Substitutions in a nanobody against ribosomal protein bS20

The target was small ribosomal subunit protein bS20: MPSEKSERSSKRKQIRNRSIRSTTRTFIAKARSTIESGDQELASNTVKQAIKSLDKAAKRGVIHSNNAARRKSRLVKKLNSIPQ

The starting binder was this nanobody, numbered sequentially along its chain: EVQLLESGGGEVQPGGSLRLSCAASGFLLWPYRSSWYRQAPGKQREWVSTIDYDDTTDYAESVKGRFTISRDNAKNTLYLQMSSLRAEDTAVYYCAKAPLLSSRSPRDEDAYDYWGQGTLVTVKP

A model of the two together, with the target as the first chain:
Amino acid sequence: MPSEKSERSSKRKQIRNRSIRSTTRTFIAKARSTIESGDQELASNTVKQAIKSLDKAAKRGVIHSNNAARRKSRLVKKLNSIPQ
Amino acid sequence: EVQLLESGGGEVQPGGSLRLSCAASGFLLWPYRSSWYRQAPGKQREWVSTIDYDDTTDYAESVKGRFTISRDNAKNTLYLQMSSLRAEDTAVYYCAKAPLLSSRSPRDEDAYDYWGQGTLVTVKP
């Protein structure tokens, strides 16, 4: 059985991972909403936040790197569709 | 279609300055890691500088303090401001773009999926 110290470390990782997932979902949702508003500057800022969150999640192993890449690609494609 | 087009090359005296431009079309540039590379005649292509989506920059030791990479998001253009130019800086300069998630080093040529055609910089001896 894992040690008491090992169990505390594992629990802290689970709480952190849930927070990263929740934060990432929030940033993605905000990025999508701002893209739909058509404000290029605001959408660029929110997409940048979403990309940072996706990269953090992938680095921590919270999501697979291919999942992060696909989500970033979809957001950037949507951002590119805003009329200039 | 995705295109990168370099410009701004030319002849310059030692100690001179040039600004290279790399105009991107068909996509927004800023979300991607972007780099300048150069290739002198008879030599392997070498990494010069990188800028990431968060504006983090890095430079080859041979150009540190003399070259500045930047990006103008409104013009969708990458720049390389070169100063204190030397004969050893004579090369064809290329801009390159990486995909949105890569495990490869920014200094690895294989990290980049699109390249411009290059612009020649000649620094007179």

All structures were computed models, and all binding outcomes were predictions drawn from them rather than measurements.

The first mutant changed the binder's Asp110 to Gly, and the likely effect was that binding became neither stronger nor weaker. This position in the CDR3 loop made no steady contact with the target as either residue, which may be why its negative charge was dispensable. The starting design remained the reference, the best design so far and the basis for the next mutant.

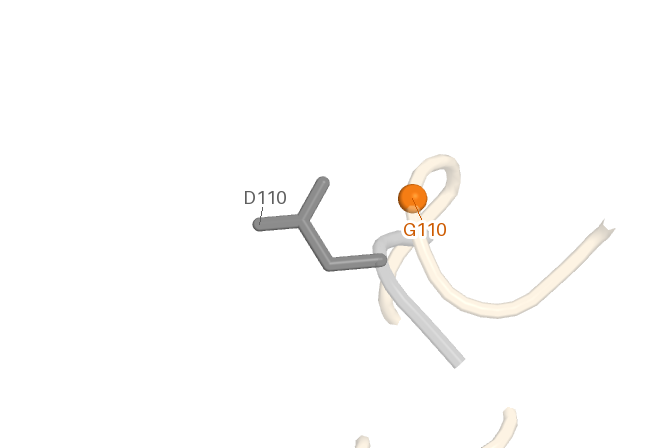
Asp110 to Gly is shown with the old side chain in gray and the new in orange, with no target residue (blue in other close-ups) near enough to draw. Dashes in these pictures mark polar contacts in a single prediction; some don't hold up in repeat predictions, and the text doesn't count them.

Given Asp54 to Glu in CDR2, the binder was predicted to bind the target better. Aspartate had only grazed the target's Lys48 and Lys52. Glutamate, which carries the same charge on a side chain one carbon longer, packed against Lys52 and formed a salt bridge with it. The added reach probably explained the gain, and this mutant became the reference.

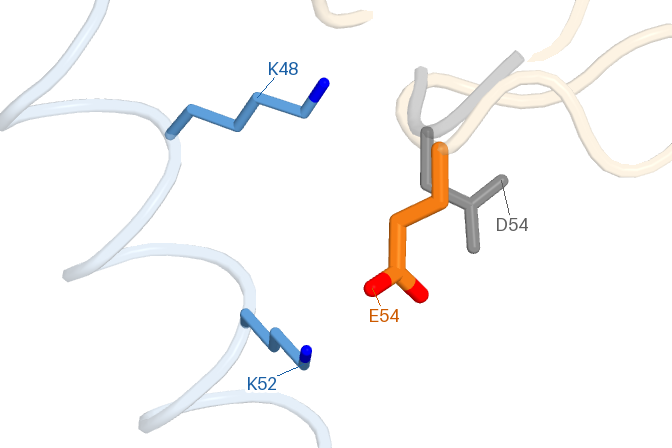
Asp54 to Glu is shown beside the target's Lys48 and Lys52.

Pro99 to Asp in CDR3 left the nanobody a much stronger predicted binder. Neither residue kept contact with the target, but the interface shifted elsewhere. The binder's Leu28 gained packing against target Gln40, its Tyr32 a hydrogen bond to target Asn80, and its Leu101 packing against target Ser73, while its Leu100 lost contact with target Lys72. Proline restricts the backbone, so replacing it may have let the loops settle differently. Asp99 was carried forward.

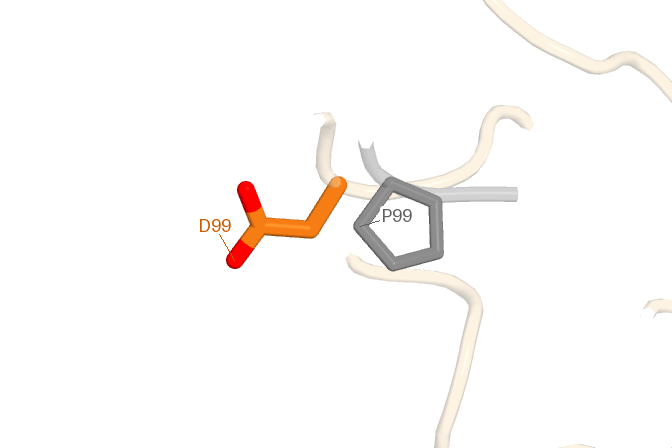
Pro99 to Asp is shown with no target residue close enough to draw.

Modeled binding strength for the Tyr53 to Arg mutant seemed far lower than for the reference. This CDR2 tyrosine had rested against the target's Lys48, Ile51 and Lys52 and hydrogen-bonded to its Asp55. Arginine formed a salt bridge with Asp55, but it packed only against Ile51 and brought positive charge near target Lys72. The salt bridge from binder Glu54 also disappeared. The new charge pair apparently could not repay these costs, and Tyr53 stayed.

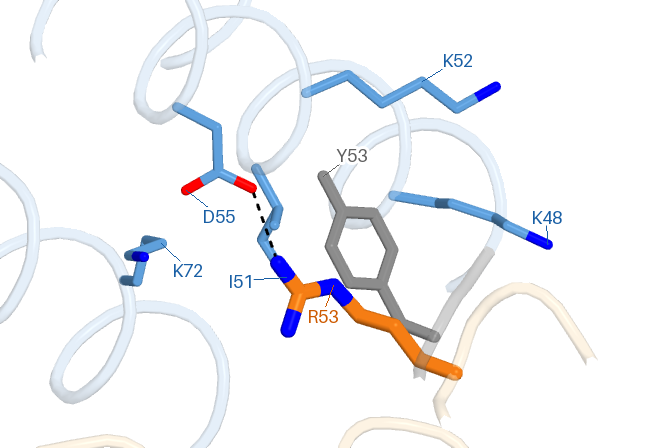
Tyr53 to Arg is shown among the target's Lys48, Ile51, Lys52, Asp55 and Lys72.

Predicted affinity for the mutant combining Tyr32 to Phe and Leu100 to Glu went down sharply. In the reference, Tyr32 of CDR1 touched target Val76 and hydrogen-bonded to target Asn80, while Leu100 of CDR3 lay against target Ser73 and Val76. The mutant could not be placed reliably on the target. Losing the hydroxyl or putting a charge beside the nonpolar valine could each have hurt, and neither substitution was kept.

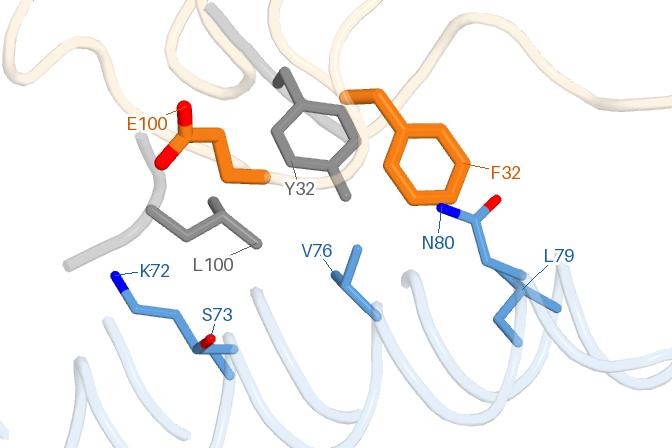
Tyr32 to Phe and Leu100 to Glu are shown with the target's Lys72, Ser73, Val76, Leu79 and Asn80.

With Tyr53 to His and Leu101 to Ile, the binder was expected to bind much less tightly. Of the tyrosine's partners on the target, histidine retained only Ile51, and the neighboring binder Glu54 lost its salt bridge. In CDR3, Leu101 had touched the target's Ala69, Arg70 and Ser73, whereas isoleucine reached only Ser73. Both sites lost packing, so the blame could not be assigned to either alone.

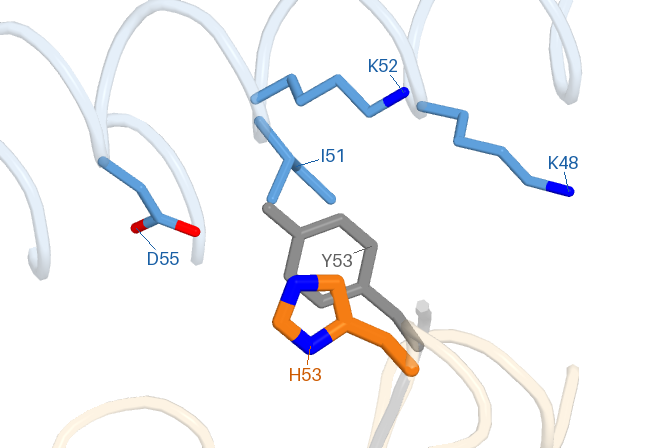
Tyr53 to His is shown beside the target's Lys48, Ile51, Lys52 and Asp55.

The predicted effect of Tyr53 to Asn was weaker binding. The small polar side chain only brushed the target's Lys48, Ile51 and Asp55. The binder's Glu54 again lost its salt bridge and now lay near the like charge of target Asp55. This suggested that the tyrosine both covered its own patch and helped position its neighbor.

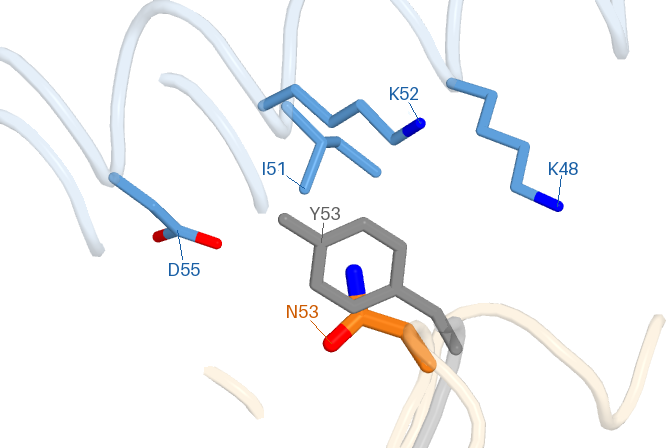
Tyr53 to Asn is shown with the target's Lys48, Ile51, Lys52 and Asp55.

Given Trp30 to Val and Pro31 to Leu in CDR1, the binder was predicted to bind the target far worse. Tryptophan had spread across the target's Ser44, Val47, Lys48, Ile51 and Leu79, and proline had sat against its Val76. No dependable arrangement of the complex emerged for the mutant. Valine was probably too small to replace the tryptophan ring, although the proline substitution may also have contributed.

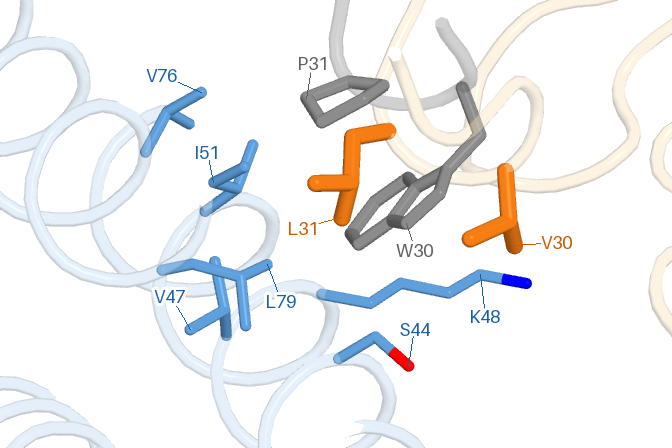
Trp30 to Val and Pro31 to Leu are shown with the target's Ser44, Val47, Lys48, Ile51, Val76 and Leu79.

Glu54 to Asp together with Ser103 to Gly left the nanobody a weaker predicted binder. Back at aspartate, position 54 lost its packing and salt bridge with target Lys52, and binder Leu28 lost touch with target Gln40. Position 103 in CDR3 had no lasting contact before or after. The result agreed with the earlier advantage of glutamate over aspartate, though an effect of the glycine could not be excluded. The reference was unchanged.

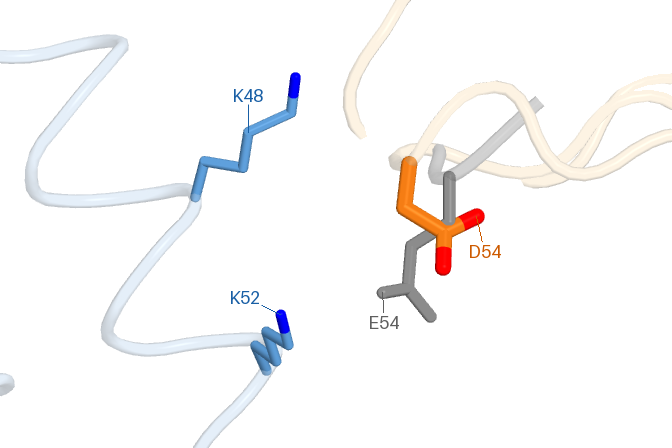
Glu54 to Asp is shown near the target's Lys48 and Lys52.

Modeled binding strength for the mutant with Ser34 to Ile and Glu54 to Leu seemed higher than for the reference. Leucine gave up the salt bridge but still packed against target Lys52. Position 34 in CDR1 made no steady target contact as either residue, while binder Trp30 gained a hydrogen bond to target Ser44. Lysine has a long hydrocarbon stem, so reaching it may have mattered more than pairing with its charge. Neither substitution was tested alone, and both entered the new reference.

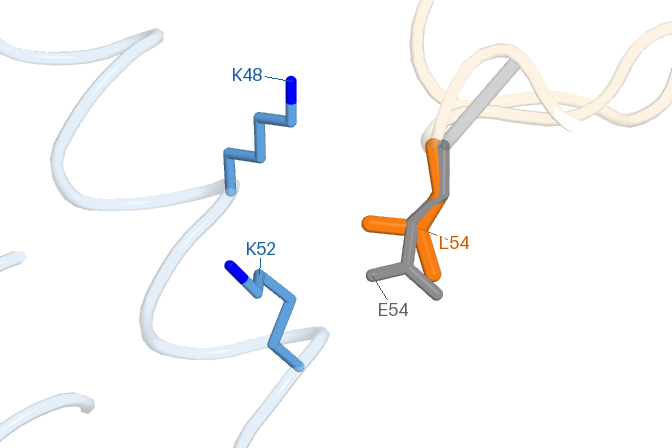
Glu54 to Leu is shown beside the target's Lys48 and Lys52.

Predicted affinity for the mutant with Phe27 to Gln and Trp30 to Thr fell steeply. Phe27 in CDR1 had only skimmed target Asn80, whereas Trp30 had supplied broad packing and the hydrogen bond to target Ser44. The mutant's position on the target was too uncertain to read new contacts. Loss of the tryptophan was a plausible cause, but the phenylalanine ring had been removed as well.

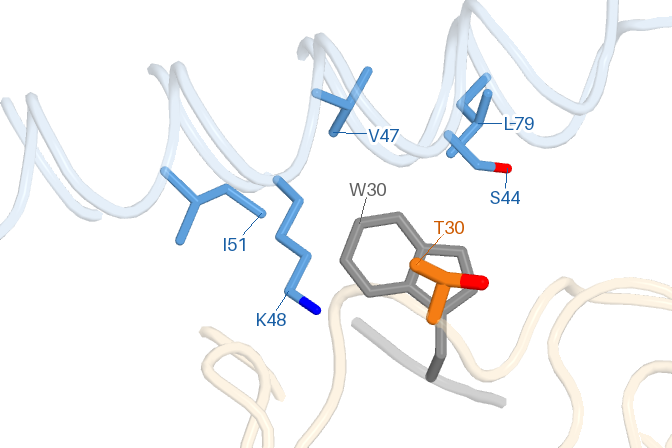
Trp30 to Thr is shown with the target's Ser44, Val47, Lys48, Ile51 and Leu79.

With Phe27 to Tyr and Leu28 to Phe, the binder was expected to bind about as tightly as before. Tyrosine packed against target Asn80. The new Phe28 kept leucine's contacts with target Gln40 and Leu79 and its backbone hydrogen bond to Asn80, and added packing on Asn80. However, binder Trp30 lost its hydrogen bond to target Ser44. The gains and the loss may have canceled, and the reference stood.

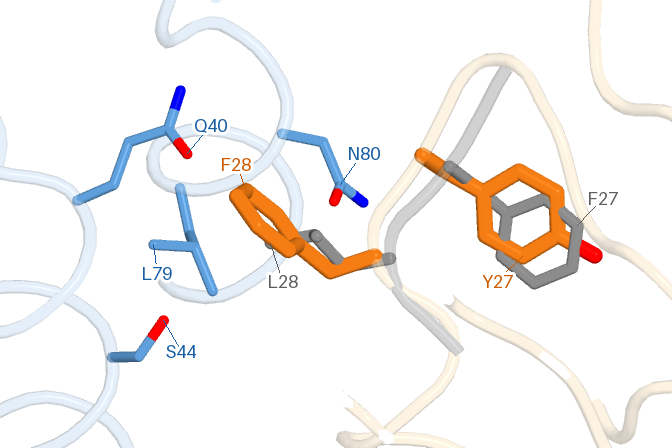
Phe27 to Tyr and Leu28 to Phe are shown with the target's Gln40, Ser44, Leu79 and Asn80.

The likely effect of Trp30 to Ile with Tyr53 to Asn was much weaker binding in the model. The original aromatic side chains had both leaned on the target's Lys48 and Ile51, and each had made a hydrogen bond. Without them, no trustworthy placement was found. Asn53 alone had already been unfavorable in an earlier reference, and shrinking Trp30 probably deepened the loss.

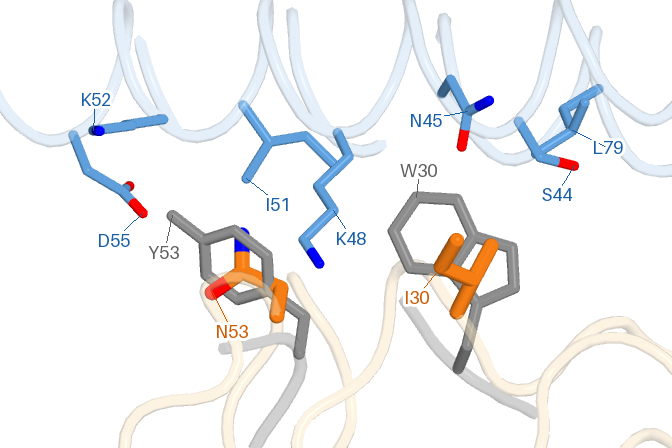
Trp30 to Ile and Tyr53 to Asn are shown with the target's Ser44, Asn45, Lys48, Ile51, Lys52, Asp55 and Leu79.

Given only Phe27 to Ser, the binder was predicted to bind the target far worse. The complex could no longer be modeled with confidence, and the phenylalanine's faint contact with target Asn80 did not explain why. One possibility was that the ring supported the shape of CDR1, which would fit the tolerance of tyrosine here and the poor result of the mutant containing glutamine.

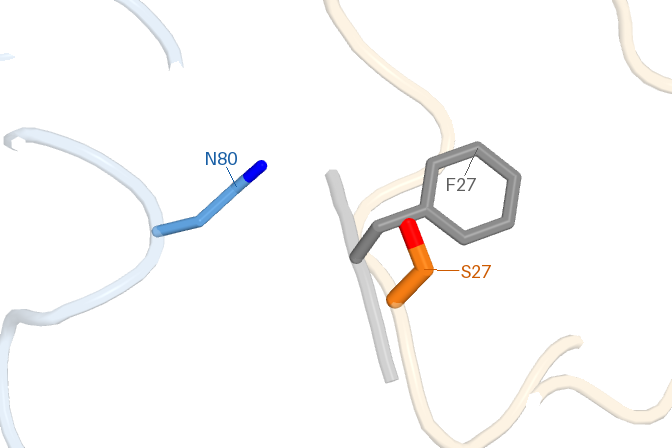
Phe27 to Ser is shown near the target's Asn80.

Phe27 to Ser combined with Tyr53 to Val left the nanobody a much weaker predicted binder. Again it had no well-defined position on the target. Valine lacked both the ring that had covered target Lys48, Ile51 and Lys52 and the hydroxyl suited to target Asp55. Because Ser27 alone had caused a large drop, the cost of valine could not be judged.

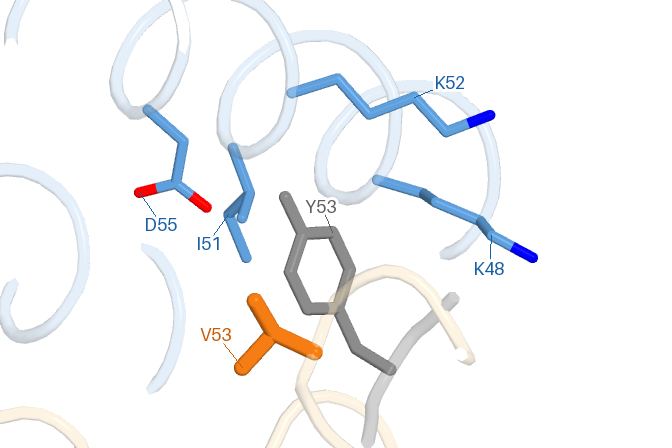
Tyr53 to Val is shown beside the target's Lys48, Ile51, Lys52 and Asp55.

Computed binding strength for the Trp30 to Gln mutant seemed far lower than for the reference. This substitution isolated position 30, and it too gave no reliable complex. Glutamine can form hydrogen bonds, but it offers no broad ring to lay against the target's nonpolar Val47, Ile51 and Leu79. Together with the mutants containing valine, threonine or isoleucine here, it pointed to a need for tryptophan's large, flat surface.

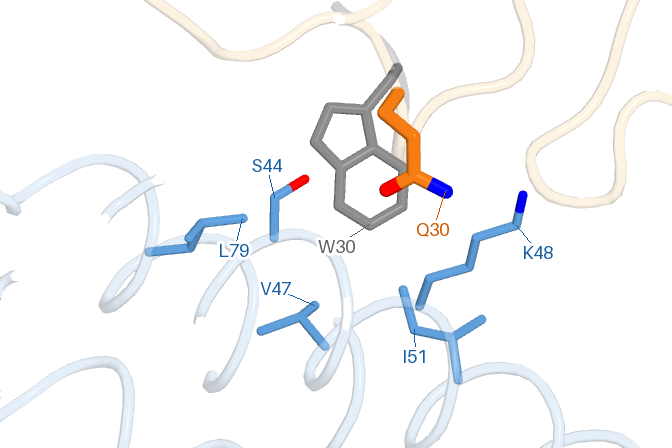
Trp30 to Gln is shown among the target's Ser44, Val47, Lys48, Ile51 and Leu79.

Predicted affinity for the Leu101 to Tyr mutant went down. Tyrosine kept leucine's contacts with the target's Ala69, Arg70 and Ser73 and added a hydrogen bond to Ser73, so the contacts did not account for the decline. Leucine's shape may simply have fitted better, and it was retained.

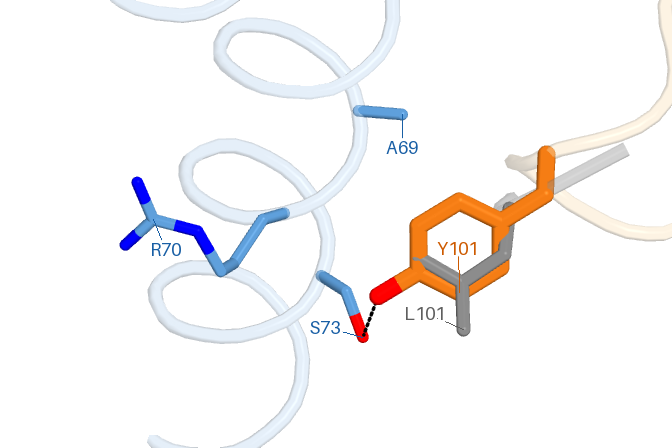
Leu101 to Tyr is shown with the target's Ala69, Arg70 and Ser73.

With Tyr53 to Trp, the binder was expected to bind much less tightly. The larger ring still lay against the target's Lys48, Ile51 and Lys52, but the hydrogen bond to its Asp55 was gone, and binder Leu54 no longer packed against Lys52. An aromatic ring alone was apparently insufficient, and the site seemed to favor tyrosine's particular size and hydroxyl.

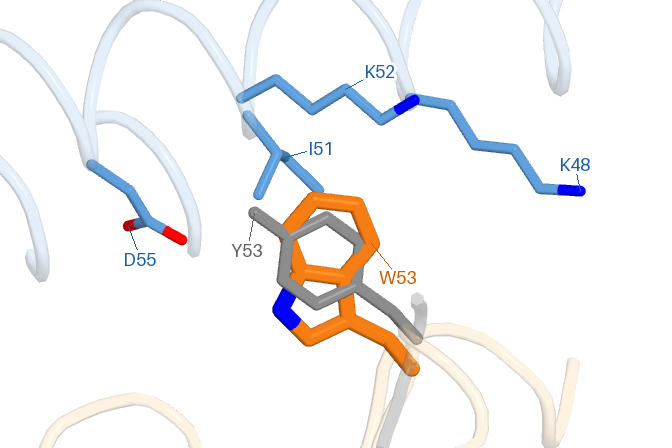
Tyr53 to Trp is shown beside the target's Lys48, Ile51, Lys52 and Asp55.

The predicted effect of Pro31 to Thr was much weaker binding. Threonine still touched target Val76 and added a hydrogen bond to target Asn80, while binder Tyr53 gained one to target Lys72. In exchange, binder Trp30 lost its hydrogen bond to target Ser44 and its packing against target Val47, and binder Tyr32 lost its bond to Asn80. The rigid proline had probably held its aromatic neighbors in place, and it was kept.

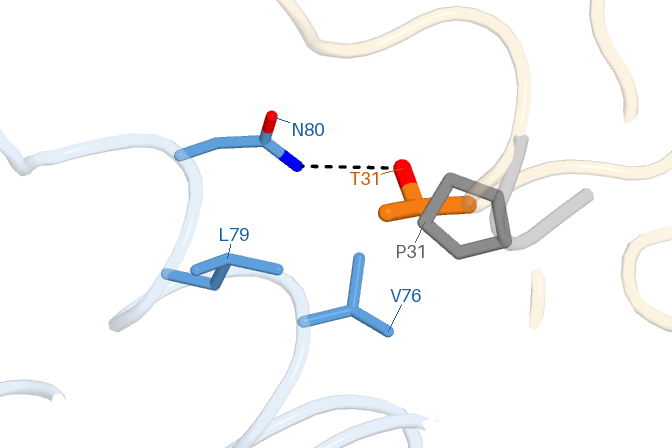
Pro31 to Thr is shown with the target's Val76, Leu79 and Asn80.

The best design overall differed from the start by Ser34 to Ile, Asp54 to Leu and Pro99 to Asp. It was predicted to bind far better than the starting nanobody, and its interface was modeled with confidence.

Its sequence was: EVQLLESGGGEVQPGGSLRLSCAASGFLLWPYRISWYRQAPGKQREWVSTIDYLDTTDYAESVKGRFTISRDNAKNTLYLQMSSLRAEDTAVYYCAKADLLSSRSPRDEDAYDYWGQGTLVTVKP

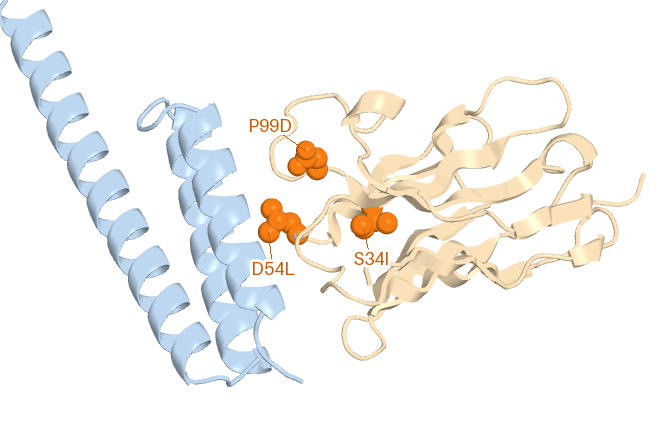
The whole final complex is shown with the target in pale blue, the binder in pale orange and the side chains that differ from the start as orange spheres.

Against this helical target surface, the predictions favored a binder anchored by Trp30 and Tyr53. Position 30 called for a large, flat ring across the target's Ser44, Val47, Lys48, Ile51 and Leu79. Position 53 called for tyrosine, packed against target Lys48, Ile51 and Lys52 and hydrogen-bonded to target Asp55. Beside it, position 54 did best with a side chain able to pack against Lys52, and a negative charge was not required.

Around these anchors, the favored binder had a bulky nonpolar residue at position 28 against target Gln40 and Leu79. Its Pro31, Tyr32 and Leu100 gathered around target Val76, its Tyr32 and Leu28 backbone hydrogen-bonded to target Asn80, and its Leu101 met target Ala69, Arg70 and Ser73. Binder positions with little direct contact mattered too, with an aromatic ring preferred at 27 and aspartate preferred over proline at 99.

The predictions argued against shrinking Trp30, replacing Tyr53, giving up Pro31 or putting a small polar residue at position 27. They also warned against trading established packing for a new hydrogen bond or salt bridge, since several mutants gained such a bond and were still expected to bind worse.